Designing a minibinder against a Clonostachys stress-response A/B barrel protein

The target was a stress-response A/B barrel domain-containing protein from Clonostachys, possibly just one domain of it. Its site was a largely helical surface, mixing acidic and hydrophobic side chains, beside a strand.

Target sequence: MSYTHTVSFRFRDGITPDSIKELVDKMLILKETCIHPRTGKPYIHSCSGGRDNSVQGLQKGFTHVFVVGFDTKEDRDYYALEDPVHLEFVNWSDSVAADVYAIDFVDGEFV

The starting binder, 69 residues in three helices: NLALYRAAGRALYNASRAGSDREFRRYRRLAARAIRRYLRESGKSPSSVSFRILVDTLRQITREYRRQQ

This is the structural model for those sequences.
């Protein structure tokens, strides 16, 4: 079963491109730096993302999205709630983020 | 700051995995206390993303537990 975490960022007014790049770099490195204590190994299956380029303007102020894949619910929950590397990122992100929007799903489960 | 955030996350994680009503209520209380302490001692506003994540997580875990009862 595949668990997918999607997260979009809306940045504070006046945030520089360099600050946005810092968030992007910190987010993308999590795949390599988040280690599960039970295995001693990386547990994030995939991490991709990008800057919004939609033509319809329906993004509601969110400019950057990441899609983070996990093999298990336990790995996703550990990432979200316990992983010190991820939680340090969240705590730091207050310096640049005005809001986040997140939806998680299991592939193929609609009901 | 970070230590308090991690304490809240751990309590939320334990609440999400609770095997009994007693265990759930215990960890929910611990999470609520840790979240309040995080806001009080971090100097962050109630509108901060980190604080809102903790509060919304507590609400979601509570809703999920009640739905399963």
């Amino acid at each position: 079963m595949s668990y997918t975490h999607t997260v979009s960022f809306r940045f504070r007014d006046g945030i520089t491109p360099d600050s946005i790049k810092e968030l992007v770099d910190k987010m993308l490195i999590l795949k390599e730096t988040c280690i599960h204590p039970r295995t001693g190994k990386p547990y994030i299956h995939s991490c991709s993302g990008g800057r919004d380029n939609s033509v319809q303007g329906l993004q509601k102020g969110f400019t950057h999205v990441f899609v983070v894949g996990f093999d298990t619910k336990e790995d996703r929950d550990y990432y979200a709630l316990e992983d010190p590397v991820h939680l340090e990122f969240v705590n730091w992100s207050d310096s640049v983020a005005a809001d986040v929007y997140a939806i998680d799903f299991v592939d193929g489960e609609f009901v | 700051n970070l230590a308090l955030y991690r304490a809240a996350g751990r309590a939320l994680y334990n609440a999400s995995r609770a095997g009994s009503d007693r265990e759930f209520r215990r960890y929910r209380r611990l999470a609520a206390r840790a979240i309040r302490r995080y806001l009080r001692e971090s100097g962050k506003s109630p509108s901060s993303v980190s604080f809102r994540i903790l509060v919304d997580t507590l609400r979601q875990i509570t809703r999920e537990y009640r739905r399963q009862q």

The binder's first helix lay across target Leu81, Pro84, Leu87 and Val90, with acidic Asp77, Glu82 and Glu88 alongside. Binder Tyr38 and Lys44 reached target Asn91, while the third helix met target Asp94 and the stretch from Ala97 to Val100. All structures and binding effects here were computed, not measured. Each round mutated the best design so far, called the template.

In round 1, with K44Y, V49K and S50N, predicted affinity fell sharply. In a binder loop, Lys44 had hydrogen-bonded to target Asn91 and formed a salt bridge with Asp94, whereas tyrosine only grazed Asp94. On the third helix, Lys49 and Asn50 found hydrogen bonds to target Ser93 and the Val90 backbone but gave up those to Asp94. Binder Tyr38 also lost its bond to Asn91. Dismantling this polar network was the likely cost.

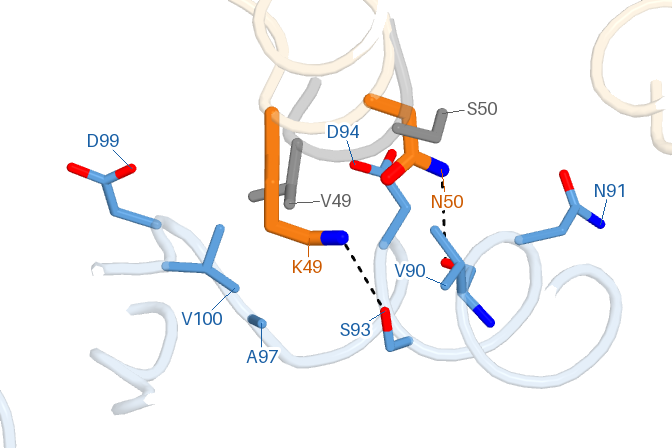
V49K and S50N near target Val90, Ser93 and Asp94, with old side chains gray, new ones orange and target residues blue. Here and below, any dashes link polar atoms that lie close in one sampled model; the text goes by what most predictions agree on, which may be fewer bonds.

Round 2's L2V, R6K and V49A variant, set against the template, was a weaker predicted binder. On the first helix, Val2 kept target Glu88 and added Asn91, and Lys6 still rested on Pro84 and Leu87. Binder Ala49 kept its backbone bond to Asp94 but lost valine's packing against target Ala97, Asp99 and Val100, suggesting that a lone methyl group was too small.

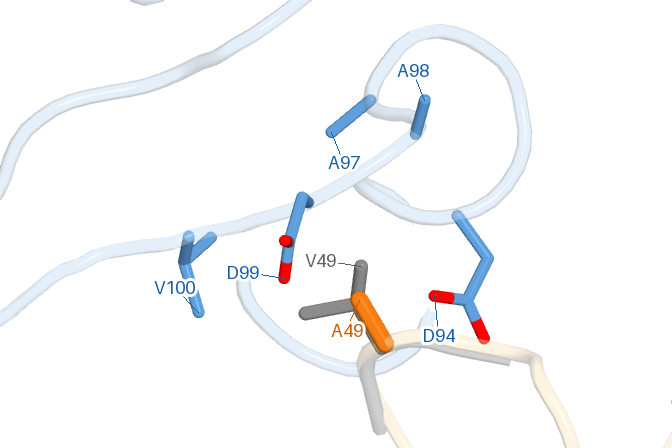
V49A beside target Asp94, Ala97, Asp99 and Val100.

Round 3 tried G9L and R17Q, and the template was predicted to remain the better binder. On the first helix, Gly9 had hardly reached target Leu81, while leucine packed against both Leu81 and Leu87. However, binder Tyr13 lost contact with target Asp77 and Glu82, so the bulk may have shifted the helix. Binder position 17 made no lasting contact in either form.

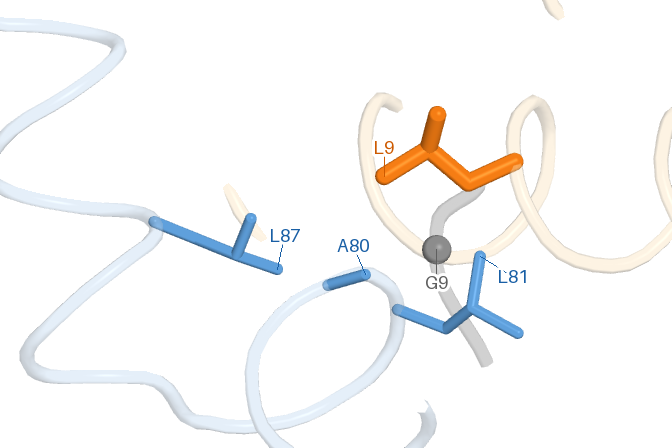
G9L beside target Ala80, Leu81 and Leu87.

In round 4, R6M and G9S improved predicted binding, and the variant became the template. Binder Met6 covered target Pro84 and Leu87 as arginine had, without bringing a charge to that hydrophobic patch. Binder Ser9 touched Leu87 and hydrogen-bonded to the backbone of target Leu81, a plausible job for a small hydroxyl side chain between close helices. Binder Ile53 lost its contact with target Val100. Either mutation, or both, could have supplied the gain.

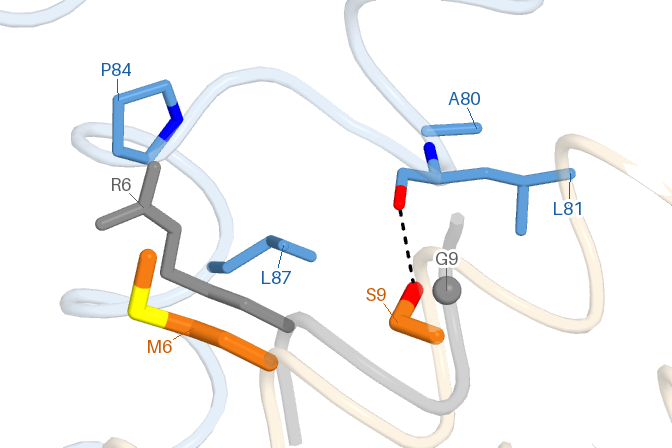
R6M and G9S facing target Leu81, Pro84 and Leu87.

In models of the complex, round 5's R10H and K44R variant bound about as favorably as the template, which was kept. On the first helix, His10 exchanged arginine's salt bridge with target Glu82 for a hydrogen bond to its backbone. Binder Arg44 reproduced lysine's bonds to target Asn91 and Asp94, as one might expect of another long, positive side chain.

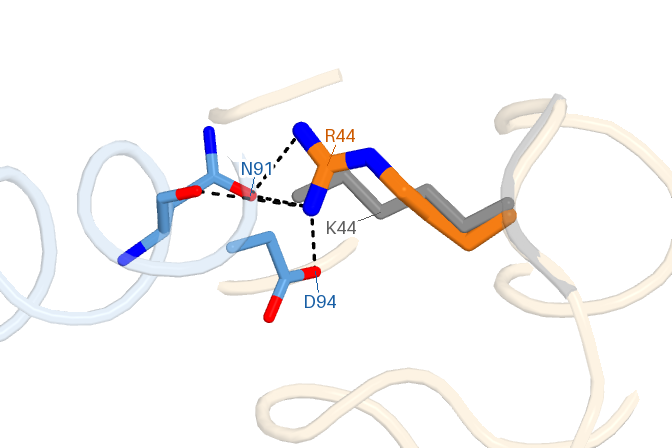
K44R beside target Asn91 and Asp94.

With L12V, V49K and S50Y in round 6, computed affinity dropped steeply. Binder Leu12 had made no stable target contact, but Val49 and Ser50 had both held target Asp94. The variant could not be placed reliably on the target, so crowding there by lysine and tyrosine was only a guess.

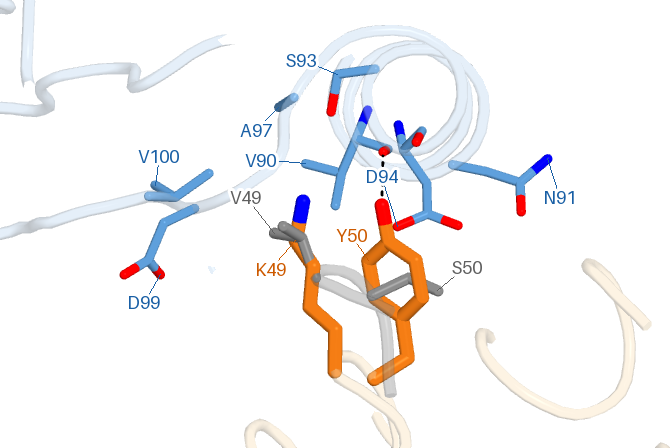
V49K and S50Y with target Asp94, Ala97 and Val100.

Round 7's L2V, S9Y and R52K variant was a far weaker predicted binder than the template. Binder Tyr9 lay against target Leu81 and Leu87 without serine's hydrogen bond, and neighboring Arg10 lost its salt bridge to Glu82. On the third helix, Lys52 still paired with target Asp99 but lacked arginine's bond to the Ala98 backbone. Binder Val2 also let go of target Asn91, so the damage may have been shared.

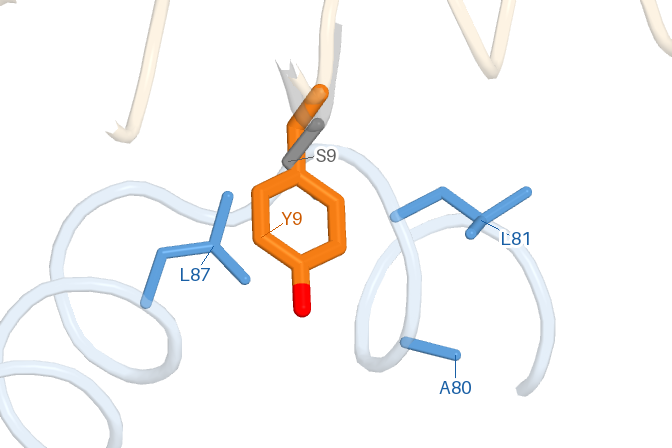
S9Y beside target Ala80, Leu81 and Leu87.

Round 8 introduced S9G and D21P, which left the template ahead in predicted binding. Returning to glycine removed the bond to target Leu81 and the contact with Leu87, and binder Arg10 lost its salt bridge. That supported a role for serine, although Pro21, off the interface in the binder's second helix, might have had its own effect on the fold.

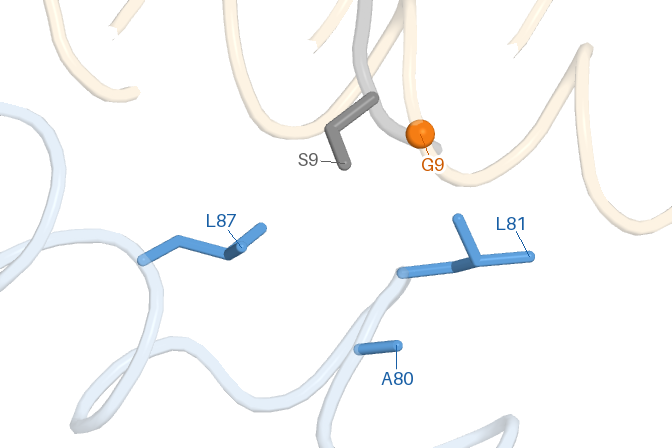
S9G beside target Ala80, Leu81 and Leu87.

In round 9, L12R and K44L made predicted binding much worse. Leucine could not replace the polar bonds from binder Lys44 to target Asn91 and Asp94, and a charge at position 12 may have disturbed the binder's own packing. No dependable model of the complex emerged to check either idea.

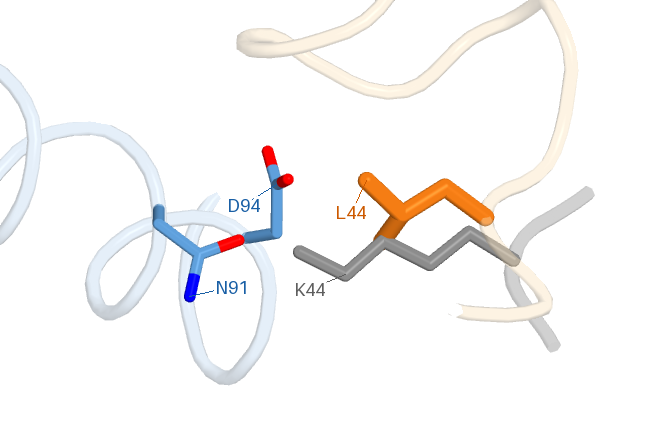
K44L with target Asn91 and Asp94.

When modelled, round 10's Y5F and Y38F variant bound about as well as the template and was not adopted. Binder Phe5 retained target Leu87 and Val90 and added Asn91, suggesting that the ring did the work there. On the second helix, Phe38 lost tyrosine's hydrogen bond to Asn91, which appeared dispensable in this combination.

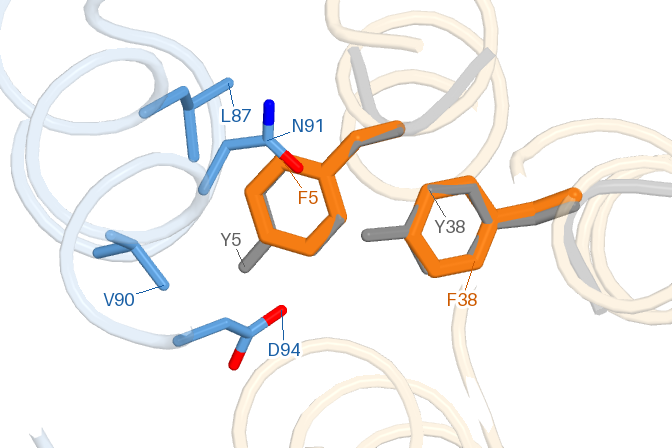
Y5F and Y38F near target Leu87, Val90 and Asn91.

With Y13E and V49S in round 11, expected affinity fell a long way. Binder Tyr13 had spread across target Asp77, Leu81 and Glu82. Glutamate lost Asp77 and put a negative charge near Glu82, probably repelling it. Binder Ser49, like alanine earlier, kept the backbone bond to target Asp94 but none of valine's packing.

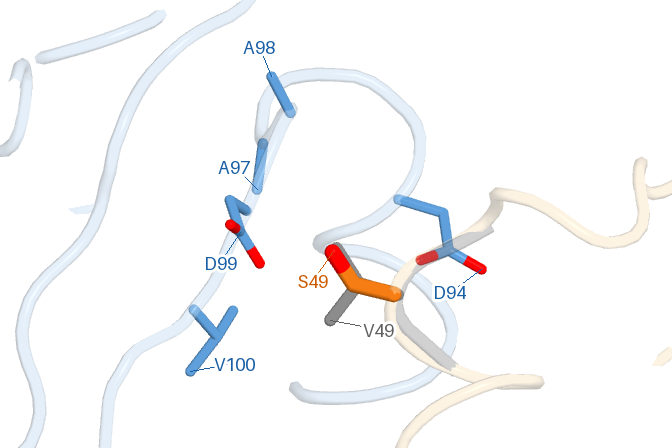
V49S beside target Asp94, Ala97, Asp99 and Val100.

Compared with the template, round 12's M6F, Y13I and R52K variant was predicted to be weaker. Binder Phe6 preserved methionine's contacts, but Ile13 fell short of target Asp77, and Lys52 again missed the Ala98 backbone. Target Glu82 switched its salt bridge from binder Arg10 to Arg17. Losing the broad tyrosine ring and the forked end of Arg52, which could serve two partners, seemed likely causes.

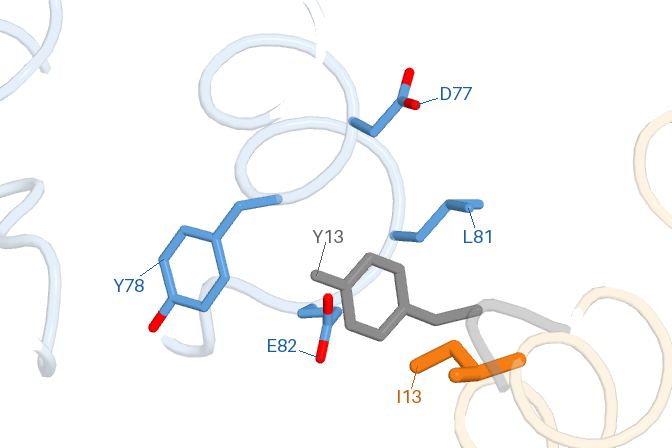
Y13I among target Asp77, Tyr78, Leu81 and Glu82.

Round 13 brought M6Q, S48I and D56H, which roughly matched the template in predicted binding and were not carried forward. Binder Gln6 kept target Leu87 but lost Pro84. In the binder's loop, Ile48 settled against target Asp94, which serine had only brushed, while Lys44 lost its bonds to Asn91 yet kept its salt bridge. Binder position 56 stayed without a regular partner. Gains and losses may have cancelled.

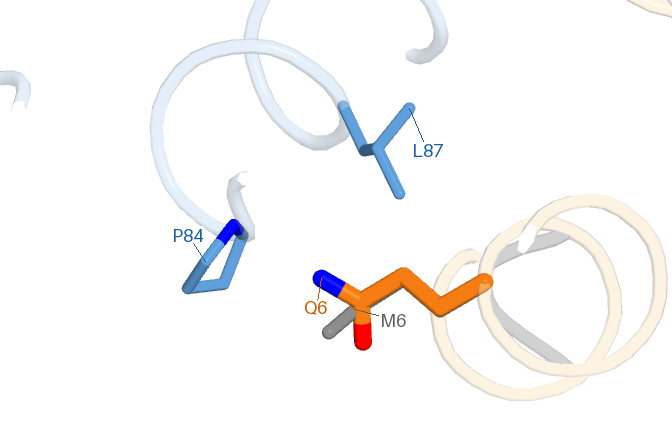
M6Q beside target Pro84 and Leu87.

In round 14, Y38Q and K44R weakened computed binding. Binder Arg44 again preserved lysine's bonds, but Gln38 no longer engaged target Asn91. Because arginine at 44 and phenylalanine at 38 had each been tolerated in other combinations, the missing aromatic ring was the suspect. It may have braced the binder, though the target contacts did not show this.

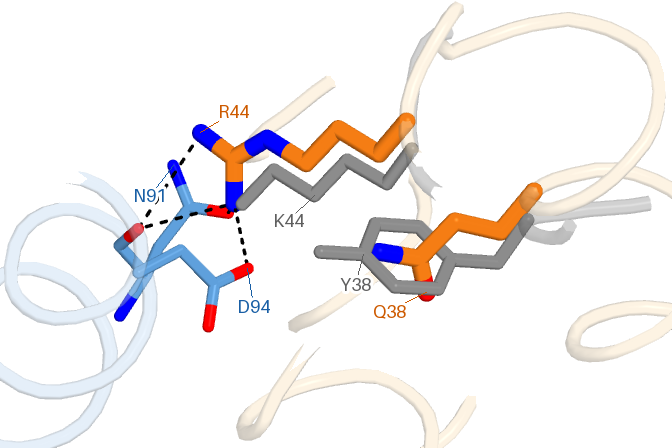
Y38Q and K44R near target Asn91 and Asp94.

In the modelled complex, round 15's S9E and V49Y variant bound far less favorably than the template. Binder Glu9 lost the bond to the Leu81 backbone and set a carboxylate against target Leu81 and Leu87, a poor environment for a charge. Binder Tyr49 gained a hydrogen bond to target Ser93 and kept much of valine's packing, but lost Asp99. The two effects could not be separated.

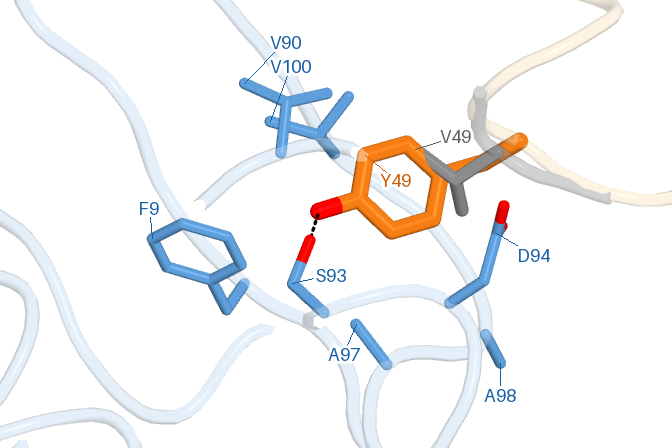
V49Y near target Ser93, Asp94, Ala97 and Val100.

With N1S, R10H and S16L in round 16, predicted affinity rose, and all three entered the template. Binder Ser1 hydrogen-bonded to target Asn91, which asparagine had scarcely reached. Farther along, Leu16 rested on target Asp77, where serine had only skimmed Leu81. Binder His10 again traded the Glu82 salt bridge for a backbone bond, and Thr57 gained contact with target Leu81. Since R10H had appeared in a neutral variant, the new contacts toward both ends of the first helix plausibly helped, though no mutation was isolated.

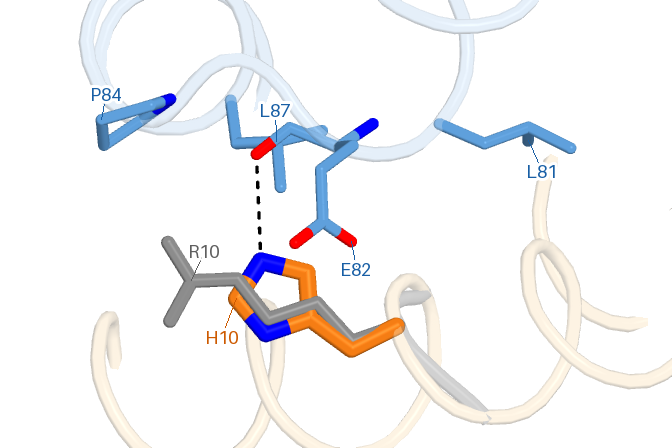
R10H beside target Leu81, Glu82 and Pro84.

Round 17's S1D and S9V variant, set against this new template, was a much weaker predicted binder. Binder Asp1 kept the bond to target Asn91, although it added negative charge near an acidic surface. Binder Val9 touched target Leu81 and Leu87 without serine's hydrogen bond. Binder Tyr13, Leu16 and Thr57 lost target Tyr78, Asp77 and Leu81 respectively, as though the branched valine had wedged the helices apart.

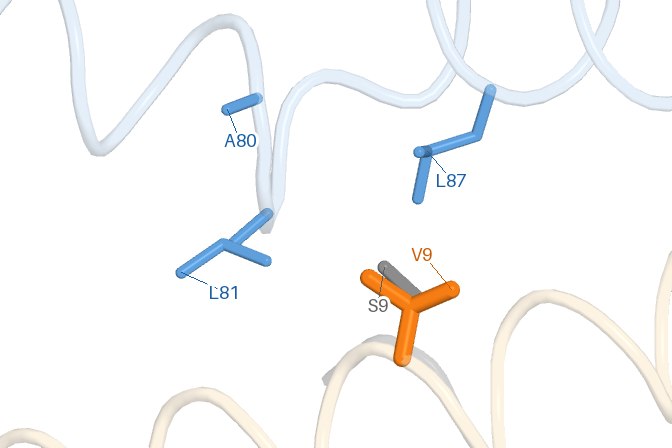
S9V beside target Ala80, Leu81 and Leu87.

Round 18 tried S9Y and S50M, and the template was predicted to stay the stronger binder. Binder Tyr9 again offered packing in place of the bond to target Leu81. Binder Met50 spread over target Val90, Asn91 and Asp94 but lost serine's side-chain bond to Asp94. Binder His10 lost its bond to Glu82, and new bonds from binder Tyr5 to the target backbone apparently did not compensate.

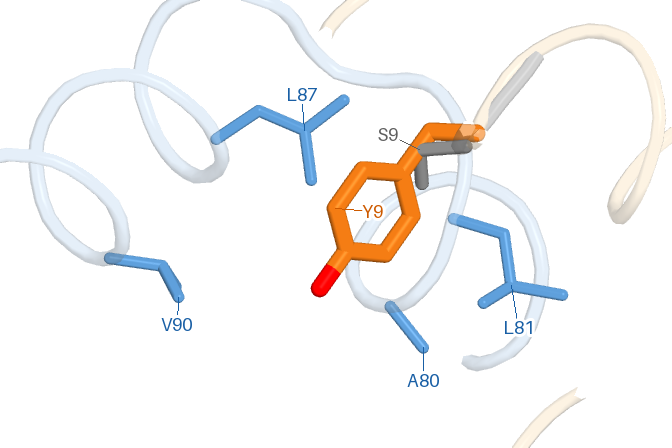
S9Y near target Leu81, Leu87 and Val90.

The best design was therefore that of round 16, carrying N1S, R6M, G9S, R10H and S16L. It was predicted to bind far better than the starting design, with a confidently modelled interface.

Final sequence: SLALYMAASHALYNALRAGSDREFRRYRRLAARAIRRYLRESGKSPSSVSFRILVDTLRQITREYRRQQ

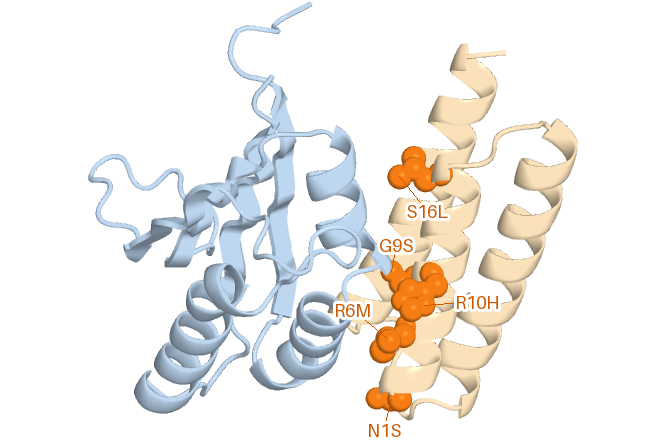
The final complex, with the target pale blue, the binder pale orange and side chains that differ from the start as orange spheres.

The predictions favored a first helix seated closely along target Asp77 to Asn91, although mutations always came in groups, so each preference is an inference. Binder position 9 did best as serine, bonded to the Leu81 backbone, and every variant introducing leucine, tyrosine, glutamate or valine there lost ground. Around it, the models favored an aromatic ring at 5 and methionine at 6 over the target's hydrophobic patch, histidine or arginine at 10 for Glu82, and tyrosine at 13. Serine at 1 and leucine at 16 extended that surface.

Elsewhere on the binder, the predictions favored an aromatic ring at 38, lysine or arginine at 44 and serine at 50 to hold target Asp94, valine at 49 against the target strand, and arginine at 52 to span target Ala98 and Asp99. They argued against bulk at 9, an acid at 13, shrinking or enlarging the valine at 49, and giving up the bonds to target Leu81 and Asp94 for extra packing.